# Side-chain swaps in a minibinder against a DUF3833 family protein

The target was a DUF3833 family protein from Burkholderiales, possibly a single domain of it, and the binder was a 68-residue miniprotein. All structures and changes in binding described here were computed, and none was checked by experiment.

Target sequence: MIDTVGAEPDDLSTIQPGPAAGDAPAQSEAAPRPRELLLEEYFRGSLYADGMLFDRRGRVRRRFHVDMQGSWEGEWGTLQESFLFDDGERQQRTWRLHRLPPQRGLRRYEASADDVVGPATGHAAGAELRWSYVLELALGARRVRVRMDDRMYLLDGDRLLNRTEMRKFGVRVASLLIVFGRY

Starting design: MRLGFKKRLTPFKNKDGKNMVTVKLSAYDLDNPEDKEPLESNSAIVPESFAEEVIEIYKALLEFILKD

The starting design met the target with its third strand and its helix. On the strand side, binder Pro38 and Glu40 lay against the target's Asp55–Arg57 loop. Along the helix, binder Phe50, Val54, Ile57 and Tyr58 gathered around target Phe169, while Ala60, Leu61, Phe64 and Ile65 covered a largely nonpolar stretch of the target's strands. At the tail, binder Asp68 formed a salt bridge with target Arg61.

Each round made one or two swaps in the best design so far, the incumbent, and compared the variant with it.

## Round 1: L39F and E56D

Binder Leu39, on the third strand, grazed target Arg57 and Arg59, and Glu56, on the helix, only brushed target Arg142. Our calculations indicated that L39F with E56D was about neutral toward complex formation, so the incumbent stayed.

Phe39 rested on target Arg57 and Arg61, and Asp56 formed a salt bridge with target Arg142. In the binder's backbone, Leu66 gained a hydrogen bond to target Arg61 while Pro38 lost one to target Arg57. Gains and losses may have cancelled.

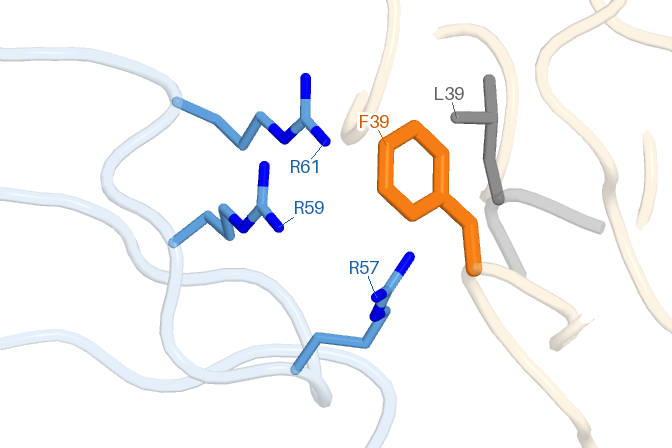
L39F near target Arg57, Arg59 and Arg61, with the old side chain gray, the new one orange and target residues blue. Dashes in these pictures mark polar contacts in a single prediction; the text counts only contacts that most of the models share.

## Round 2: Y58F

Binder Tyr58, on the helix, lay against target Lys168 and Phe169. Under Y58F, the interface was predicted to become stronger, and the variant became the incumbent.

Phe58 kept only the contact with target Phe169, and binder Asp68 lost its salt bridge to target Arg61, so the contacts did not explain the gain. Possibly a ring without a hydroxyl was cheaper to bury beside another aromatic ring.

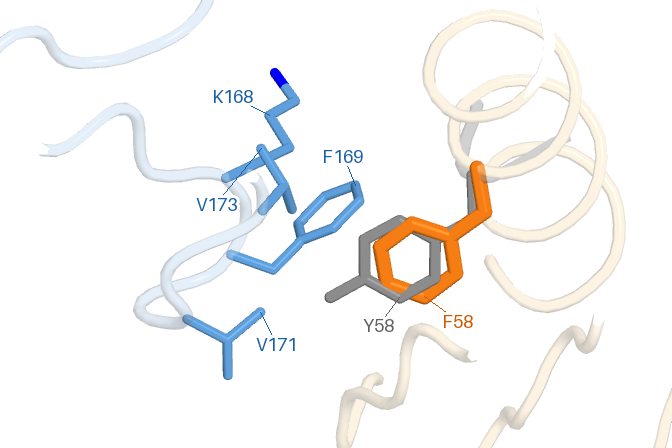
Y58F with target Lys168, Phe169, Val171 and Val173.

## Round 3: E40R

Binder Glu40, on the third strand, touched target Asp55 and Arg56 and hydrogen-bonded to the Arg56 backbone, despite sharing a negative charge with Asp55. When E40R was introduced, the prediction was much looser binding, and the swap was dropped.

The variant could not be placed reliably on the target. Arginine might have paired with target Asp55, but it probably sacrificed the backbone hydrogen bond and brought positive charge to a loop already carrying Arg56 and Arg57.

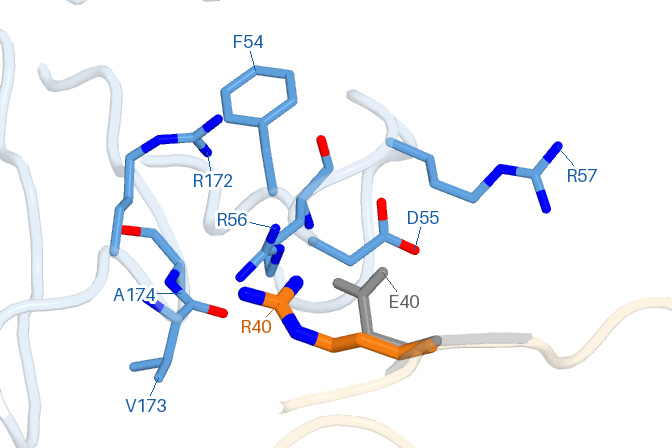
E40R laid onto the earlier design's pose, near target Asp55, Arg56 and Arg57.

## Round 4: L61Q

Binder Leu61, on the helix, nestled among target Leu139, Val144, Val146 and Lys168. The computed outcome of L61Q for engagement of the target was a large loss, leaving the incumbent in place.

No dependable binding arrangement emerged. Glutamine is close to leucine in size, but its amide needs hydrogen-bond partners, which this greasy patch was unlikely to supply.

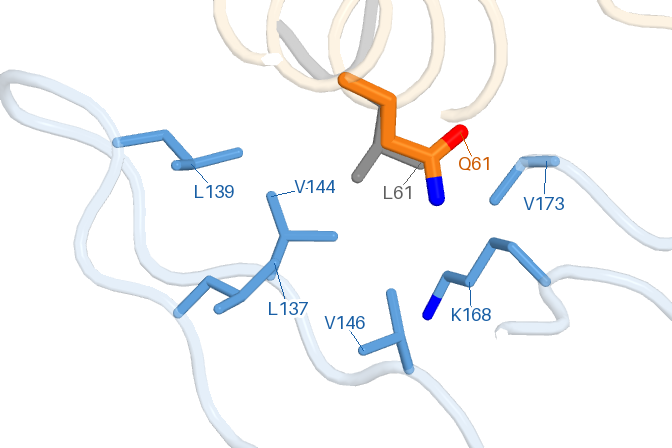
L61Q overlaid on the earlier pose, with target Leu139, Val144, Val146 and Lys168.

## Round 5: E53W and L61Y

Both swaps fell on the binder's helix, where Glu53 formed a salt bridge with target Arg142 and Leu61 sat against target Leu139, Val144, Val146 and Lys168. With E53W and L61Y, modelled binding deteriorated sharply versus the incumbent, and neither was kept.

The complex was too uncertain to read contacts from. Tryptophan removed the charge needed for the salt bridge, and tyrosine may have been too large and polar for leucine's place. Either or both could have been responsible.

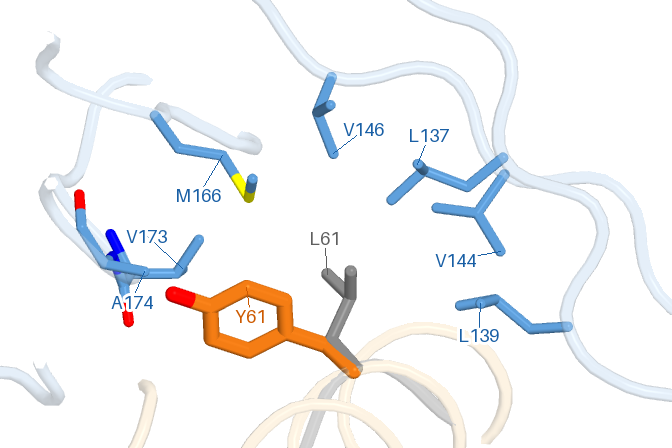
L61Y set onto the earlier pose, with target Leu137, Leu139, Val144 and Val146.

## Round 6: L39I

In the incumbent, binder Leu39 made only glancing contact with target Arg57, Arg59 and Arg61. The L39I variant's predicted binding was judged roughly equivalent, so leucine stayed.

Ile39 skimmed the same three arginines, and binder Ala44 slipped away from target Phe169. Together with round 1, this suggested that position 39 was peripheral and accepted several nonpolar shapes.

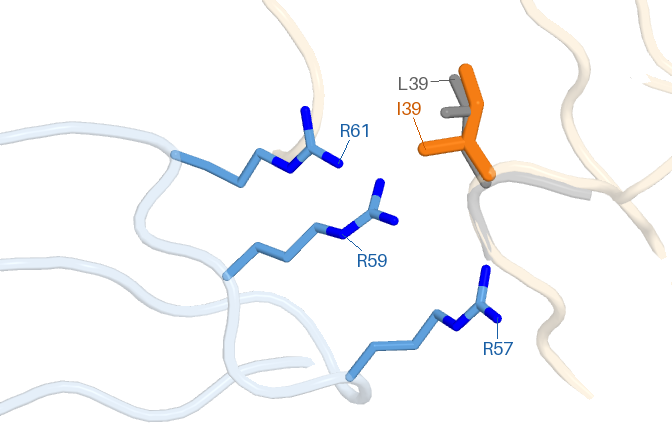
L39I beside target Arg57, Arg59 and Arg61.

## Round 7: I65V and L66A

Near the end of the binder's helix, Ile65 contacted target Asp55, Val173 and Ala174, and Leu66 leaned on target Arg61. Our calculations indicated that I65V with L66A strongly disfavored complex formation, and the pair was discarded.

Val65 touched target Leu53 and Asp55 but no longer reached Val173 or Ala174, and Ala66 scarcely met target Arg61. Binder Phe64 picked up target Leu53, while binder Lys67 lost both a salt bridge to target Asp87 and its proximity to target Arg62. Shrinking two neighbors probably left the helix end underpacked, though their effects could not be separated.

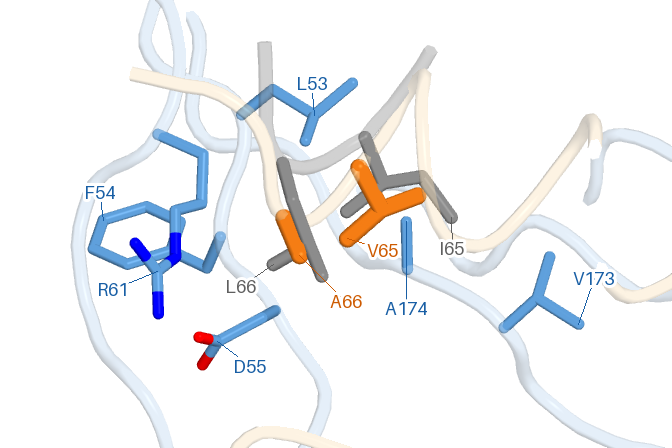
I65V and L66A with target Leu53, Asp55, Arg61, Val173 and Ala174.

## Round 8: I65E

This swap altered only binder Ile65, which sat against target Asp55, Val173 and Ala174. Under I65E, the interface was expected to become far weaker, so isoleucine remained.

The variant had no well-defined position on the target. A carboxylate here would likely be partly buried against nonpolar side chains and repelled by target Asp55.

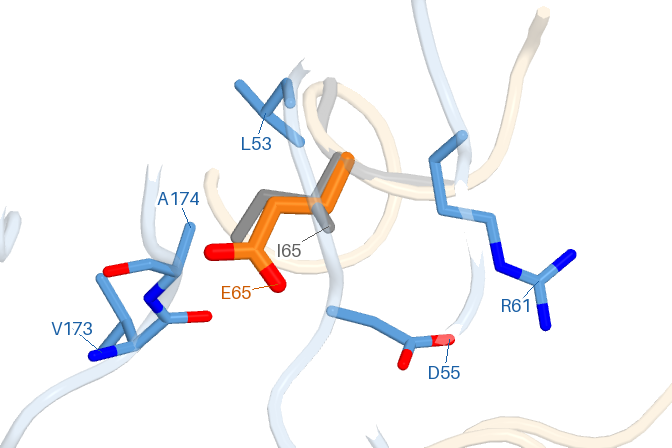
I65E superposed on the earlier pose, near target Asp55, Val173 and Ala174.

## Round 9: I57W

Binder Ile57, on the helix, pressed against target Lys168 and Phe169. Introducing I57W gave much looser predicted binding, and the incumbent was retained.

No trustworthy model of the complex resulted. Tryptophan is largely nonpolar too, but its broad, rigid rings may not have fitted the space that isoleucine occupied.

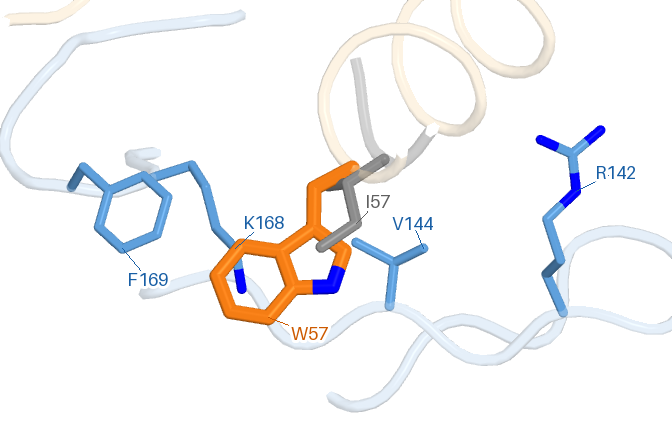
I57W with target Arg142, Val144, Lys168 and Phe169.

## Round 10: F64M

Binder Phe64, late in the helix, lay on target Arg62, Leu137 and Leu139. The modelled outcome of F64M for engagement of the target was essentially no change, and phenylalanine was kept.

Met64 retained only target Leu139, and binder Ala44 lost touch with target Phe169. An aromatic ring therefore seemed dispensable, perhaps because another sizable nonpolar side chain could still cover that leucine.

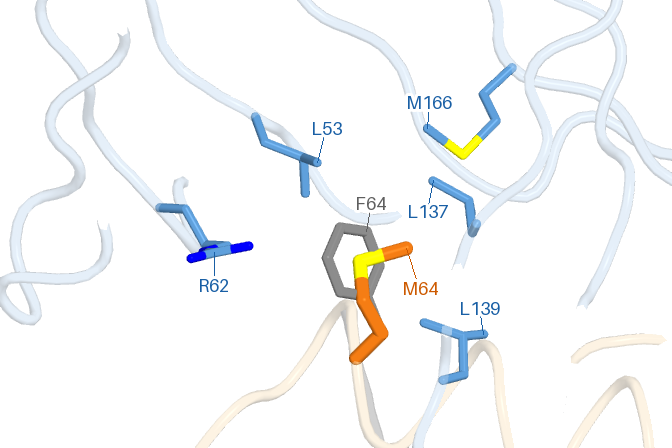
F64M with target Arg62, Leu137 and Leu139.

## Round 11: F64N

Binder Phe64, with its contacts to target Arg62, Leu137 and Leu139, was next exchanged for asparagine. With F64N, predicted binding fell far below the incumbent's, and the swap was set aside.

Where the variant would sit was unclear. Unlike methionine, asparagine is short and polar, so it probably covered the target's leucines poorly.

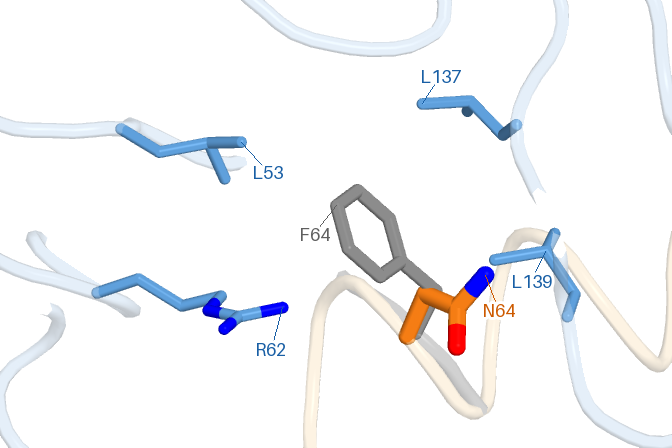
F64N placed on the earlier pose, with target Arg62, Leu137 and Leu139.

## Round 12: I57L

Here binder Ile57, the neighbor of target Lys168 and Phe169, was replaced by its isomer. The I57L variant's computed binding was judged far worse than the incumbent's, so it went no further.

No reliable complex was available to explain so large an effect. Leucine matches isoleucine in size and greasiness but branches one carbon farther out. Taken with the tryptophan result, this suggested that the site was sensitive to exact shape.

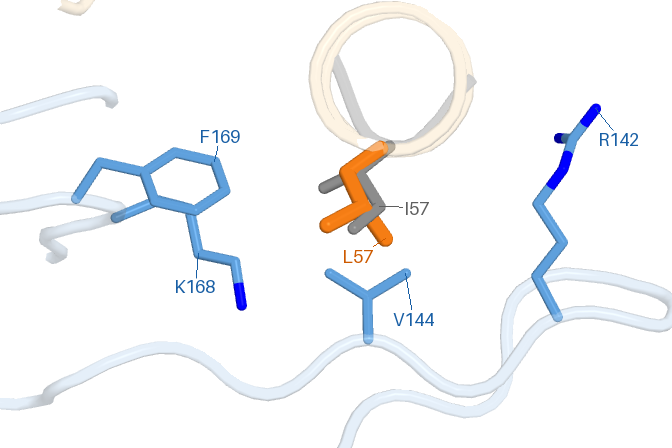
I57L near target Arg142, Val144, Lys168 and Phe169.

## Round 13: E40R and L61R

Binder Glu40 held the target loop at Asp55 and Arg56, and binder Leu61 contacted target Leu139, Val144, Val146 and Lys168. Our calculations indicated that E40R with L61R heavily disfavored complex formation, and both were rejected.

The variant found no convincing placement. E40R alone had already done as much, so the effect of L61R could not be isolated, although a positive charge would be expected to suit neither the nonpolar patch nor target Lys168.

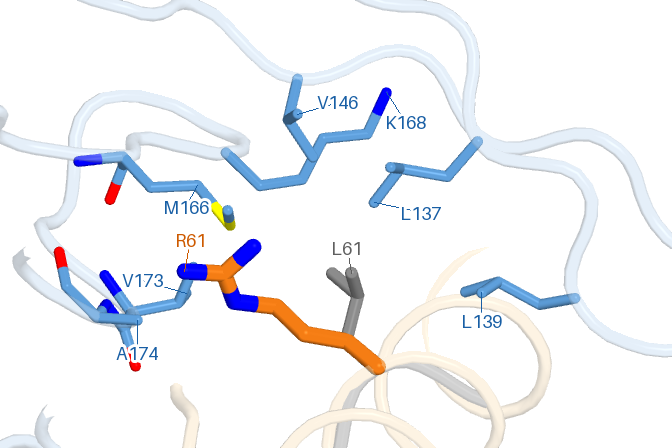
L61R laid over the earlier pose, with target Leu139, Val146, Met166 and Lys168.

## Round 14: K67Q

Binder Lys67, in the tail after the helix, formed salt bridges with target Asp87 and Glu89 but also lay near the positive target Arg62. Under K67Q, the interface was predicted to be neither appreciably stronger nor weaker, so lysine stayed.

Gln67 gave up the salt bridges and made a backbone hydrogen bond to target Arg62. Binder Phe64 and Leu66 added backbone hydrogen bonds to target Arg62 and Arg61, respectively. These bonds and the relief of repulsion may have offset the lost charge pairs.

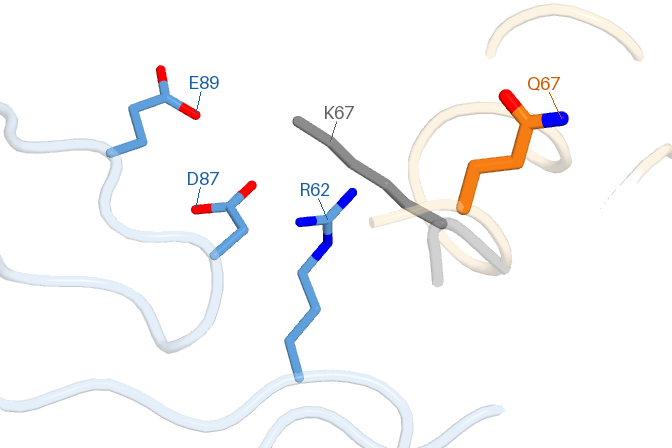
K67Q with target Arg62, Asp87 and Glu89.

## Round 15: L61D

Binder Leu61, lodged against target Leu139, Val144, Val146 and Lys168, was changed to an acid. Once L61D was introduced, modelled binding became far looser, and leucine was retained.

Again, no binding arrangement could be trusted. Any attraction to target Lys168 was presumably outweighed by the cost of burying a charge. Every replacement tried here had added polarity, and every variant carrying one was predicted to bind much worse.

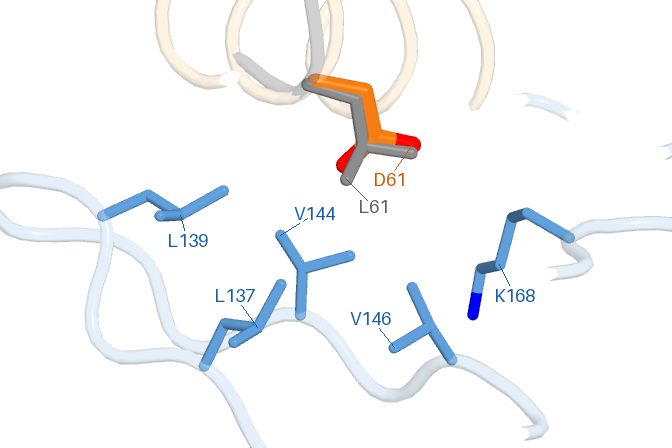
L61D mapped onto the earlier pose, among target Leu139, Val144, Val146 and Lys168.

## Round 16: E40D and N42Q

On the binder's third strand, Glu40 touched target Asp55 and Arg56 and bonded to the Arg56 backbone, while Asn42 hardly reached target Arg56 and Val173. The predicted outcome of E40D with N42Q for engagement of the target was an improvement, and both entered the incumbent.

Asp40 kept the backbone hydrogen bond and stayed close to target Asp55, but no longer rested on Arg56. Gln42 settled against target Arg56 and Val173 and hydrogen-bonded to the Val173 backbone. Elsewhere, binder Leu39 gained a backbone hydrogen bond to target Arg61, and binder Ile65 traded target Val173 for Leu53 and Arg61. Binder Leu61 lost target Leu139, and binder Phe64 lost target Arg62. Glutamine's longer reach was a plausible benefit, but neither swap was tested alone.

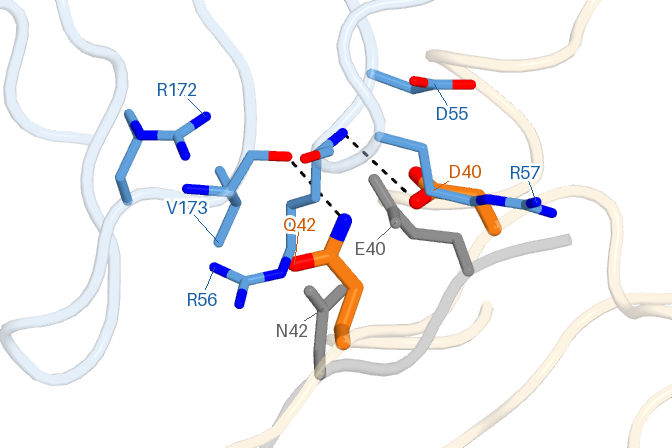
E40D and N42Q with target Asp55, Arg56, Arg57 and Val173.

## Round 17: A60L

Binder Ala60, on the helix, touched only target Leu139. With A60L, computed binding improved over the incumbent's, and the swap was carried forward.

Leu60 reached both Leu139 and Arg142 of the target. Binder Ala44 gained contact with target Val171, binder Ile57 with target Val144, and binder Glu56 formed a salt bridge with target Arg142. Backbone hydrogen bonds from binder Leu39 and Ser41 were lost, and binder Lys67 no longer brought its charge near target Arg62. The larger side chain probably filled space that alanine had left open.

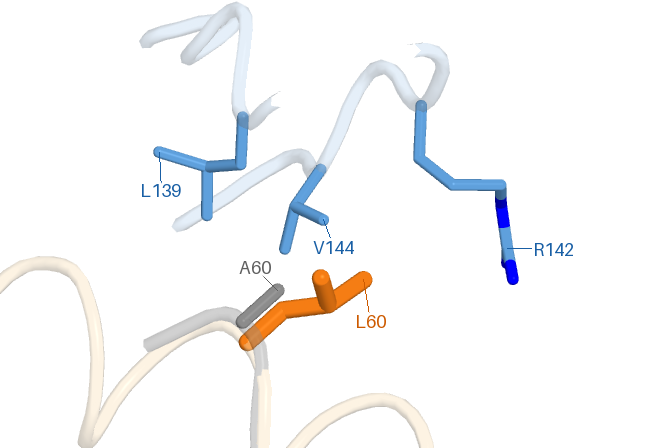
A60L with target Leu139, Arg142 and Val144.

## The resulting design

The best design overall carried Y58F, E40D, N42Q and A60L. It was predicted to bind far better than the starting design, and its interface was modelled with confidence.

Final design: MRLGFKKRLTPFKNKDGKNMVTVKLSAYDLDNPEDKEPLDSQSAIVPESFAEEVIEIFKLLLEFILKD

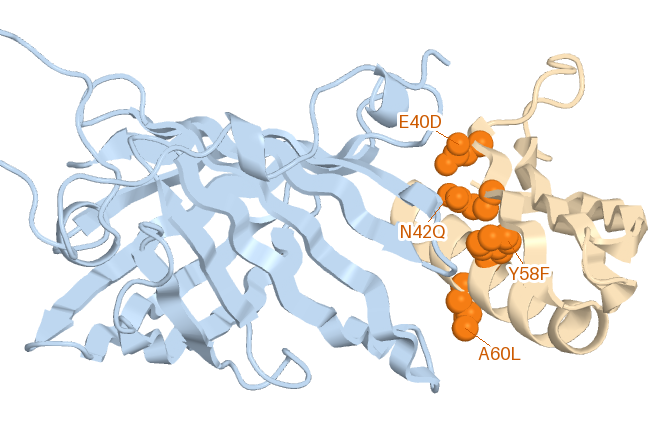
The whole final complex, with the target pale blue, the binder pale orange and side chains that differ from the start as orange spheres.

## What this target wants from a binder

The predictions favored a closely fitted nonpolar helix face. On the binder, that meant isoleucine at 57 against target Val144, Lys168 and Phe169, phenylalanine at 58 against target Phe169, and leucine at 60 over target Leu139 and Arg142. It also meant leucine at 61 beside target Lys168, phenylalanine or methionine at 64 on target Leu139, and full-sized Ile65 and Leu66 near target Arg61.

Around that face, the models favored polar groups that reached the target's backbone: binder Asp40 to target Arg56, together with binder Gln42 to target Val173. Binder Glu53 and Glu56 paired with target Arg142, though their individual worth was not established. Binder positions 39 and 67 tolerated the changes tried.

The predictions argued against polar or charged side chains at binder positions 61, 64 and 65, arginine at 40, and trimming 65 and 66 together. At 57, both tryptophan and leucine were disfavored, so nonpolar character alone was not enough there.